# Nanobody design against a Clostridium HPr family phosphocarrier protein

Target, an HPr family phosphocarrier protein from Clostridium: MIQNYVKINNKTGIHAIPATMITKVAREFEARISMFKSTDYCNACVSTDILSMNLVHGDELLLVAEGYDELQAIEEMKKLIESDFGI

Starting nanobody, with both chains numbered sequentially: QVQLQESGGGLVQAGGSLRLSCATSTHLSSLIFVAWFRQAPGKEREFVAVLFPETGYTDYANSVKNRFTISRDNAKNTVYLQMNSLKPEDTAVYYCAALLPEDIYSPGGTPDNWGQGTQVTVSS

In silico complex, binder last:
């Protein structure tokens, strides 16, 4: 299990398009991937879970991955989540 | 699954201090987080504090910031809540809760591992 901090840099936060992009990338890994804001959390493979977090610009999250590819999963997910999602 | 046991509750004067303990049946490093919640009579359970053992990340409810401190002793598999400058509005049953990795990916999605609670009563 590996954890790392991520920050939402996208100015419009995590709405349906970023949430869908997050789930698509998360599903490429064997590792189980989750995101935490205090005790609130979501499965990164479920877009409705991600949307329920109400993530906004400037939010800091803890990204958690567990599996044989957990290092690659954390690296790619952090890169995506901290991006502007091409928007 | 993990077993949790709270202790350290009691009656205290306003301005006083208490330290709550949450003993866990497993190593803290196997938990994603340990958190404290509280519930006053007729109110919903509310978040108090959380600790992530792997990173040492902590967070607090605004109502308890700078008065309460969450900490741990890994050798004893125990998480603590130091409560200072207590107010009558801190009166509640305090629960510890833990989240395991498997709890995230199971139906339900919320922490299912709760202690029995410990009463804290702050008199004016």
């Amino acid at each position: 299990m590996i954890q790392n901090y991520v920050k939402i840099n996208n100015k419009t936060g995590i709405h349906a398009i970023p949430a869908t992009m997050i789930t698509k990338v998360a599903r490429e890994f064997e590792a189980r991937i989750s995101m935490f804001k205090s005790t609130d959390y979501c499965n990164a493979c479920v877009s409705t879970d991600i949307l329920s977090m109400n993530l906004v610009h400037g939010d800091e999250l803890l990204l958690v991955a567990e599996g044989y590819d957990e290092l690659q999963a954390i690296e790619e997910m952090k890169k995506l989540i901290e991006s502007d999602f091409g928007i | 699954q993990v077993q949790l046991q709270e202790s350290g509750g009691g009656l205290v004067q306003a301005g006083g201090s208490l330290r709550l303990s949450c003993a866990t049946s497993t190593h803290l490093s196997s938990l994603i987080f340990v958190a404290w919640f509280r519930q006053a009579p007729g109110k919903e359970r509310e978040f108090v504090a959380v600790l992530f053992p792997e990173t040492g990340y902590t967070d607090y409810a605004n109502s308890v910031k700078n008065r309460f401190t969450i900490s741990r002793d890994n050798a004893k598999n125990t998480v603590y809540l130091q409560m200072n400058s207590l107010k009558p509005e801190d009166t509640a049953v305090y629960y510890c809760a833990a989240l395991l990795p498997e709890d995230i990916y199971s139906p339900g999605g919320t922490p299912d591992n709760w202690g029995q609670g410990t009463q804290v009563t702050v008199s004016s």

All structures and effects on binding here are a model's predictions, plausible but not measured.

Round 1. The way I read the prediction, F33L/V50L/D59N/G109A was a large loss for binding. In the starting design, which was the reference, binder Phe33 lay against target Phe36 and Thr39, Val50 against Ser38 and Thr39, and Asp59 hydrogen-bonded to Ser38. The variant could not be placed reliably, so no single replacement could be blamed.

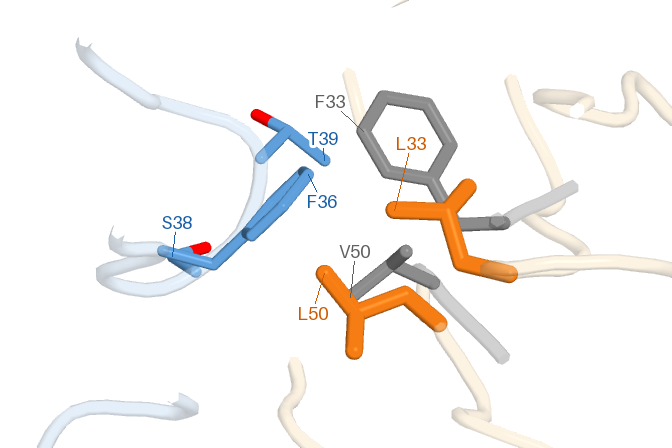
V50L and F33L, with old side chains gray, new ones orange, and target Phe36, Ser38 and Thr39 blue. Here and below, any dashes link polar atoms that lie close in one sampled model; the text counts only contacts that most of the models share.

Round 2. G108R/G109N left the nanobody a stronger predicted binder and became the reference. Binder Gly108 had made no lasting contact, whereas Arg108 formed a salt bridge with target Asp40 and hydrogen-bonded to Ser52 and the backbones of Tyr41 and Asp49. Asn109, like the glycine before it, only grazed target Tyr41. A long, positive side chain plausibly suited this acidic patch, although the pair was tested together.

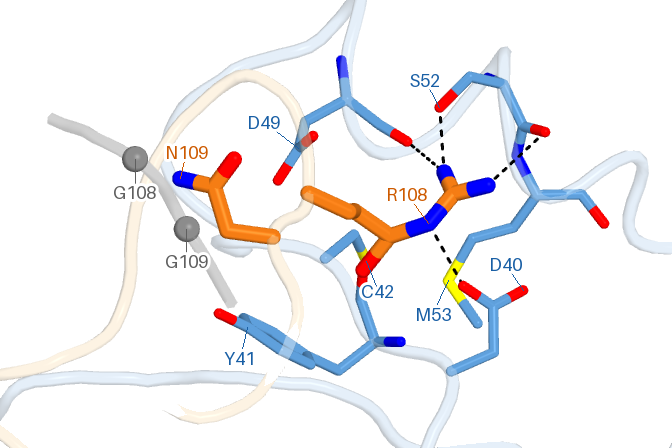
G108R/G109N near target Asp40, Tyr41, Asp49 and Ser52, with the old binder overlaid on the new pose.

Round 3. The next change was I32F/Y57R/Y105F/P111F. The computed outcome was an improvement, and all four were carried forward. Binder Phe105 settled against target Arg32, Ile33, Ser34, Val64, Ala65 and Glu66, where the reference's tyrosine had found no steady partner. Binder Phe32 added target Leu62 to its contacts, Arg57 gained a salt bridge with Glu60, and Phe111 reached Tyr41. Burying more nonpolar surface probably helped, but the credit could not be divided.

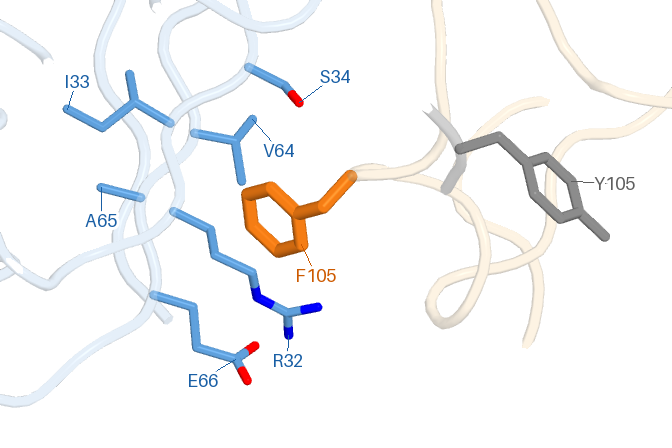
Y105F near target Arg32 to Ser34 and Val64 to Glu66, with the old binder overlaid on the new pose.

Round 4. What F33Y/S106R did was reduce predicted binding. Binder Tyr33 kept the phenylalanine's contacts and added a hydrogen bond to the backbone of target Thr39, while Arg106, like the serine, hardly met Tyr41. However, binder Ile104 lost target Met1 and Phe111 lost Tyr41. The extra hydrogen bond apparently did not make up for disturbed packing elsewhere.

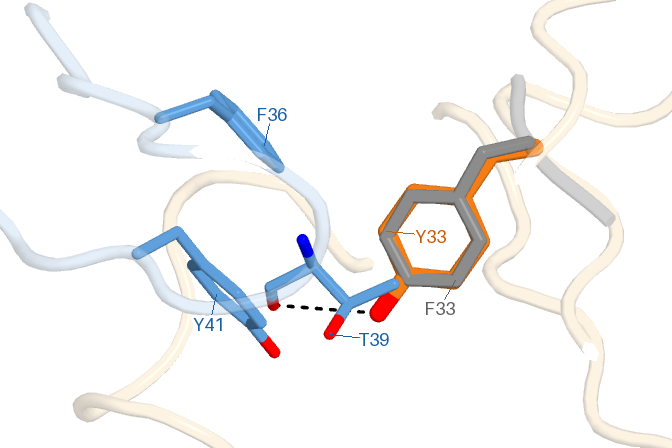
F33Y beside target Phe36, Thr39 and Tyr41.

Round 5. With V50I applied, modelled binding stayed about flat, and the reference kept valine. Both side chains rested on target Ser38 and Thr39, so the extra carbon seemed to fit without adding anything useful.

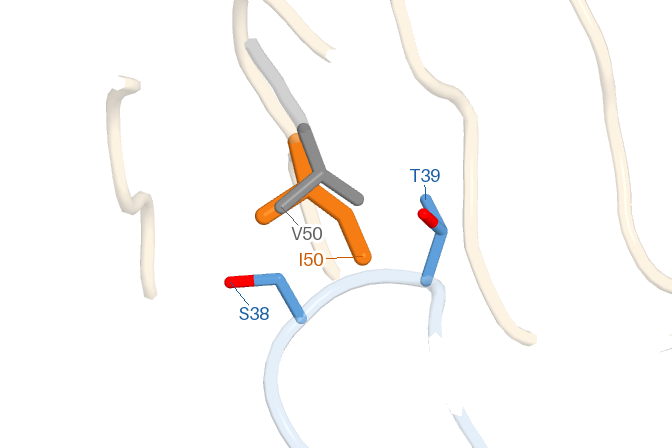
V50I beside target Ser38 and Thr39.

Round 6. In the I104V/F105Y variant, the predicted hold on the target was much weaker. Binder residue 104 left target Met1, Ser34, Phe36 and Val64 for Met21 and Lys24, and Tyr105 moved to Lys24, Val25 and Glu28, hydrogen-bonding to the last. These contacts belonged to a different pose, and this round alone could not say which replacement caused the shift.

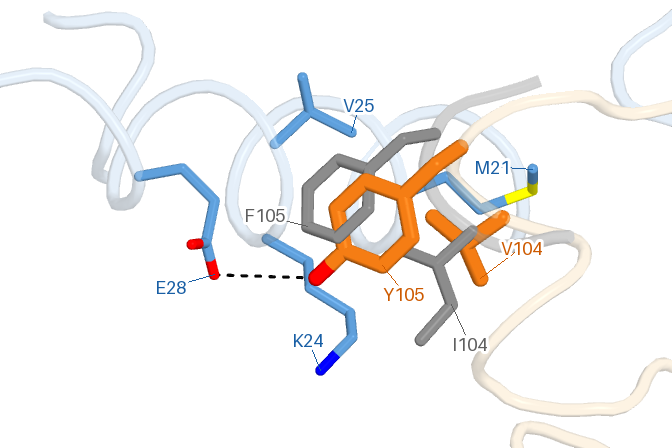
F105Y and I104V near target Met21, Lys24, Val25 and Glu28, with the old binder overlaid on the new pose.

Round 7. As I see it, F105L was a large loss for predicted binding. Binder Leu105 touched only target Arg32, giving up the rest of the strand surface that phenylalanine had covered. Being nonpolar was evidently insufficient, and the broad, flat ring probably mattered.

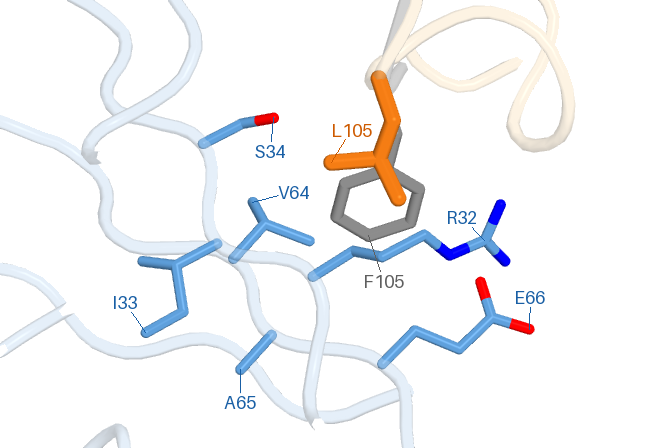
F105L beside target Arg32 to Ser34 and Val64 to Glu66.

Round 8. I104V left the nanobody a stronger binder in the model and became the reference. Binder Val104 kept its backbone hydrogen bond to target Ser34 and its packing on Phe36, but lost Met1 and Val64. These contacts did not explain the gain, though a smaller side chain may have eased crowding. The result pointed to Tyr105 as the problem in round 6, perhaps because its hydroxyl fitted poorly.

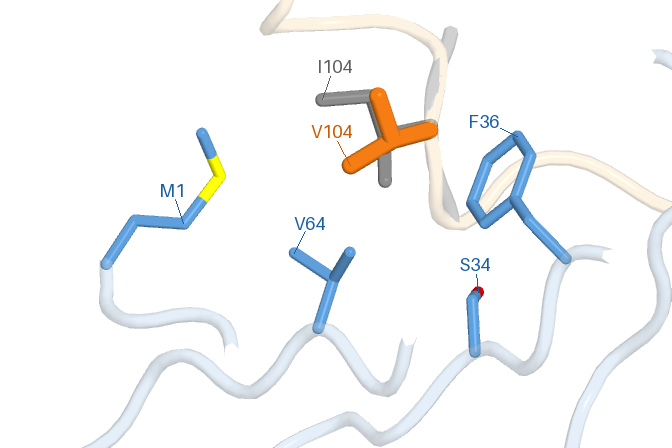
I104V beside target Met1, Ser34, Phe36 and Val64.

Round 9. The binder next received F33H/D103W/N109I/T110L. The predicted outcome was a steep decline. In the reference, binder Asn109 now hydrogen-bonded to target Asp40 and the Tyr41 backbone, and Thr110 bonded through its own backbone to Tyr41. The variant lost those bonds and the Arg108 salt bridge, binder His33 lost target Thr39, and Trp103 found no partner. Dismantling the polar network was a likely cause.

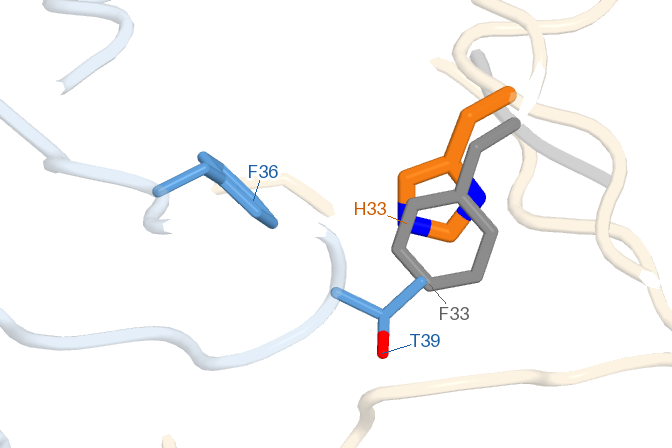
F33H beside target Phe36 and Thr39.

Round 10. What S106G/P107G/T110S/F111I did, basically, was leave computed binding as it was, so the reference stood. Binder residues 106 and 107 had scarcely touched the target, and Ser110 preserved the backbone bond to target Tyr41. Ile111 only brushed that ring, a loss possibly offset by new hydrogen bonds from binder Arg108.

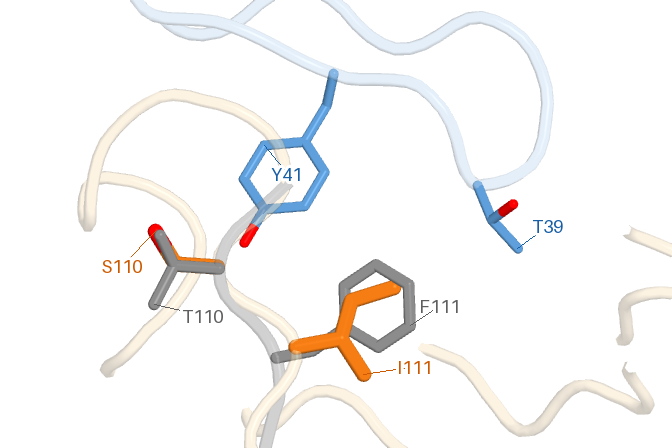
F111I and T110S beside target Thr39 and Tyr41.

Round 11. When F111Q was applied, predicted binding went down. Binder Gln111 made only glancing contact with target Tyr41, and binder Leu99 lost that residue too. Since isoleucine had been tolerated, albeit alongside other replacements, position 111 seemed to prefer a nonpolar side chain without strictly needing a ring.

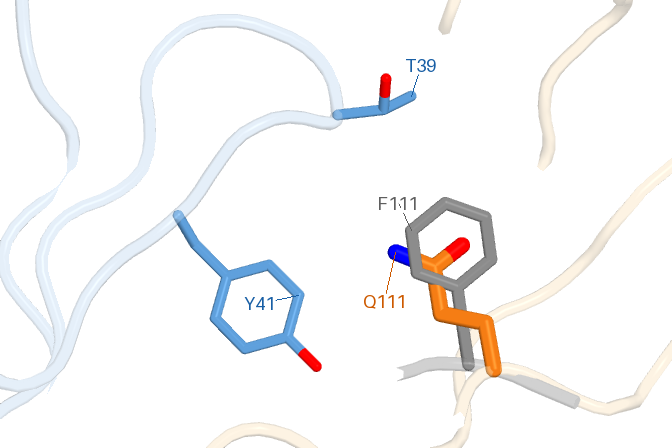
F111Q beside target Thr39 and Tyr41.

Round 12. In the D59L/L99I/T110I/F111T variant, the modelled hold was far weaker. Binder Leu59 still touched target Ser38 but could not hydrogen-bond as aspartate had. Binder residues 99, 110 and 111 all lost target Tyr41, residue 99 also lost Phe36, and the Arg108 salt bridge disappeared. Any of these losses could have contributed.

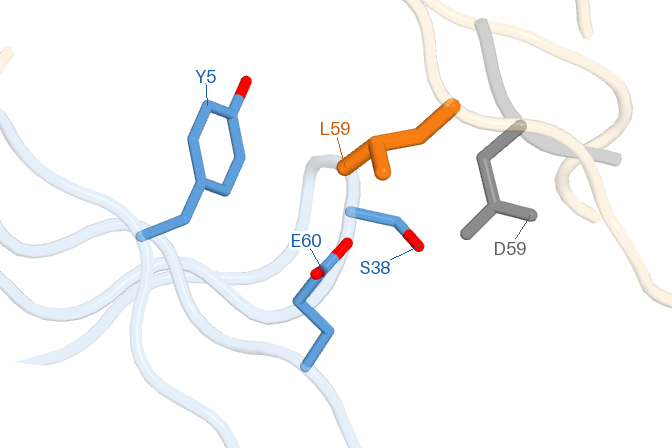
D59L beside target Tyr5, Ser38 and Glu60.

Round 13. To my eye, R57V was a non-event for predicted binding, and the reference kept arginine. Binder Val57 still leaned on target Tyr5 but gave up the salt bridge with Glu60. That charge pair therefore seemed to contribute little, as is common when water competes for both partners.

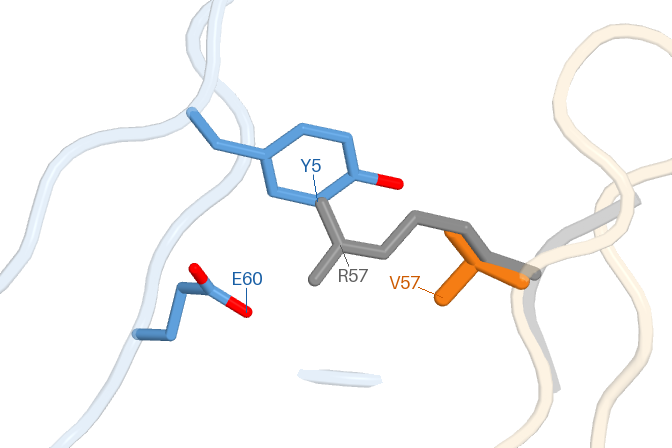
R57V beside target Tyr5 and Glu60.

Round 14. F105M left the nanobody a much weaker predicted binder. Binder Phe105 had covered its strand patch plus target Met1, whereas methionine yielded no dependable pose. A flexible chain presumably could not replace the rigid ring.

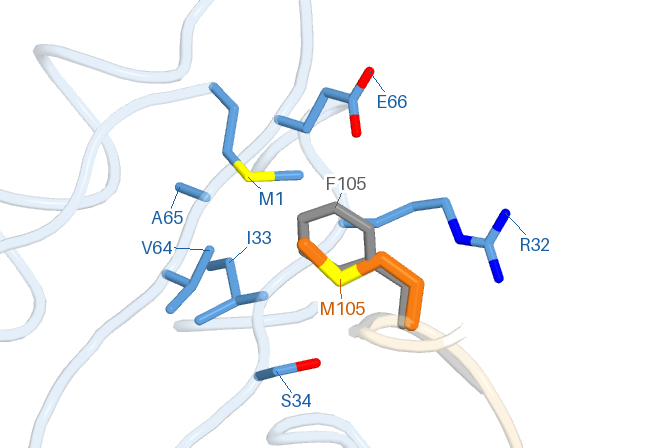
F105M beside target Met1, Arg32 to Ser34 and Val64 to Glu66.

Round 15. The change here was F33V/L99I/F105I/P107V. The computed outcome was a sharp decline, with no trustworthy pose. Binder Phe33 and Leu99 had both rested on target Phe36, while Pro107 had been peripheral. Given rounds 7 and 14, losing Phe105 may have been enough by itself.

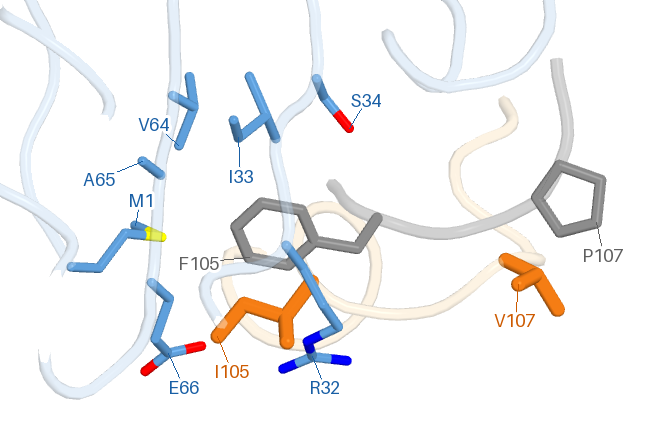
F105I and P107V, overlaid on the reference pose, near target Met1, Arg32 to Ser34 and Val64 to Glu66.

Round 16. What V104I/R108N did was greatly reduce predicted binding. Binder Ile104 regained target Met1 and Val64, but the short, neutral Asn108 lost the Asp40 salt bridge and every other steady contact, and binder Asn109 lost its bond to Asp40. Isoleucine alone had carried a smaller penalty, judging by round 8, so removing arginine probably accounted for much of the drop.

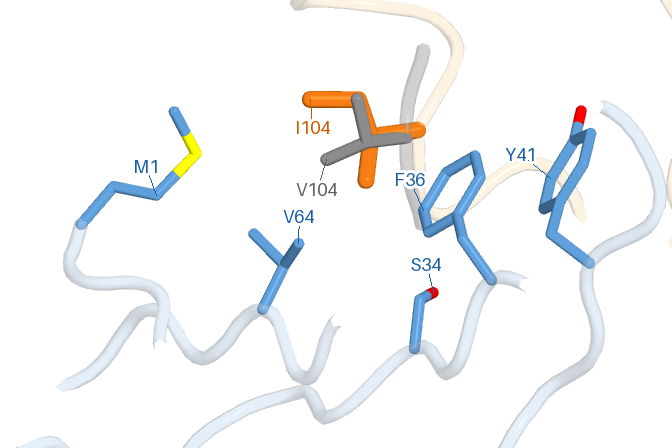
V104I beside target Met1, Ser34, Phe36, Tyr41 and Val64.

The best design was that of round 8, carrying I32F/Y57R/I104V/Y105F/G108R/G109N/P111F. It had a confidently modelled interface and was predicted to bind far better than the start.

Final sequence: QVQLQESGGGLVQAGGSLRLSCATSTHLSSLFFVAWFRQAPGKEREFVAVLFPETGRTDYANSVKNRFTISRDNAKNTVYLQMNSLKPEDTAVYYCAALLPEDVFSPRNTFDNWGQGTQVTVSS

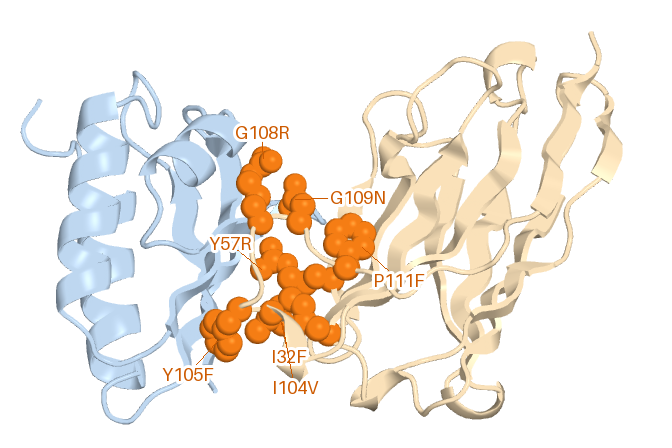
The final complex, with the target pale blue, the binder pale orange and side chains that differ from the start as orange spheres.

For this target, the predictions favored two anchors in the binder's CDR3 loop. One was phenylalanine at 105, covering target Arg32 to Ser34 and Val64 to Glu66, with valine preferred to isoleucine at 104. The other was arginine at 108, paired with target Asp40 and supported by hydrogen bonds from binder Asn109 and the backbone of 110.

The favored design also surrounded target Phe36 and Tyr41 with nonpolar binder side chains at 32, 33, 99 and 111, and offered Asp59 to target Ser38, although most of these were never tested singly. Binder positions 50 and 57 tolerated isoleucine and valine, respectively. The predictions argued against tyrosine or non-aromatic side chains at 105, glutamine at 111, and combinations that broke the network around target Asp40 and Tyr41.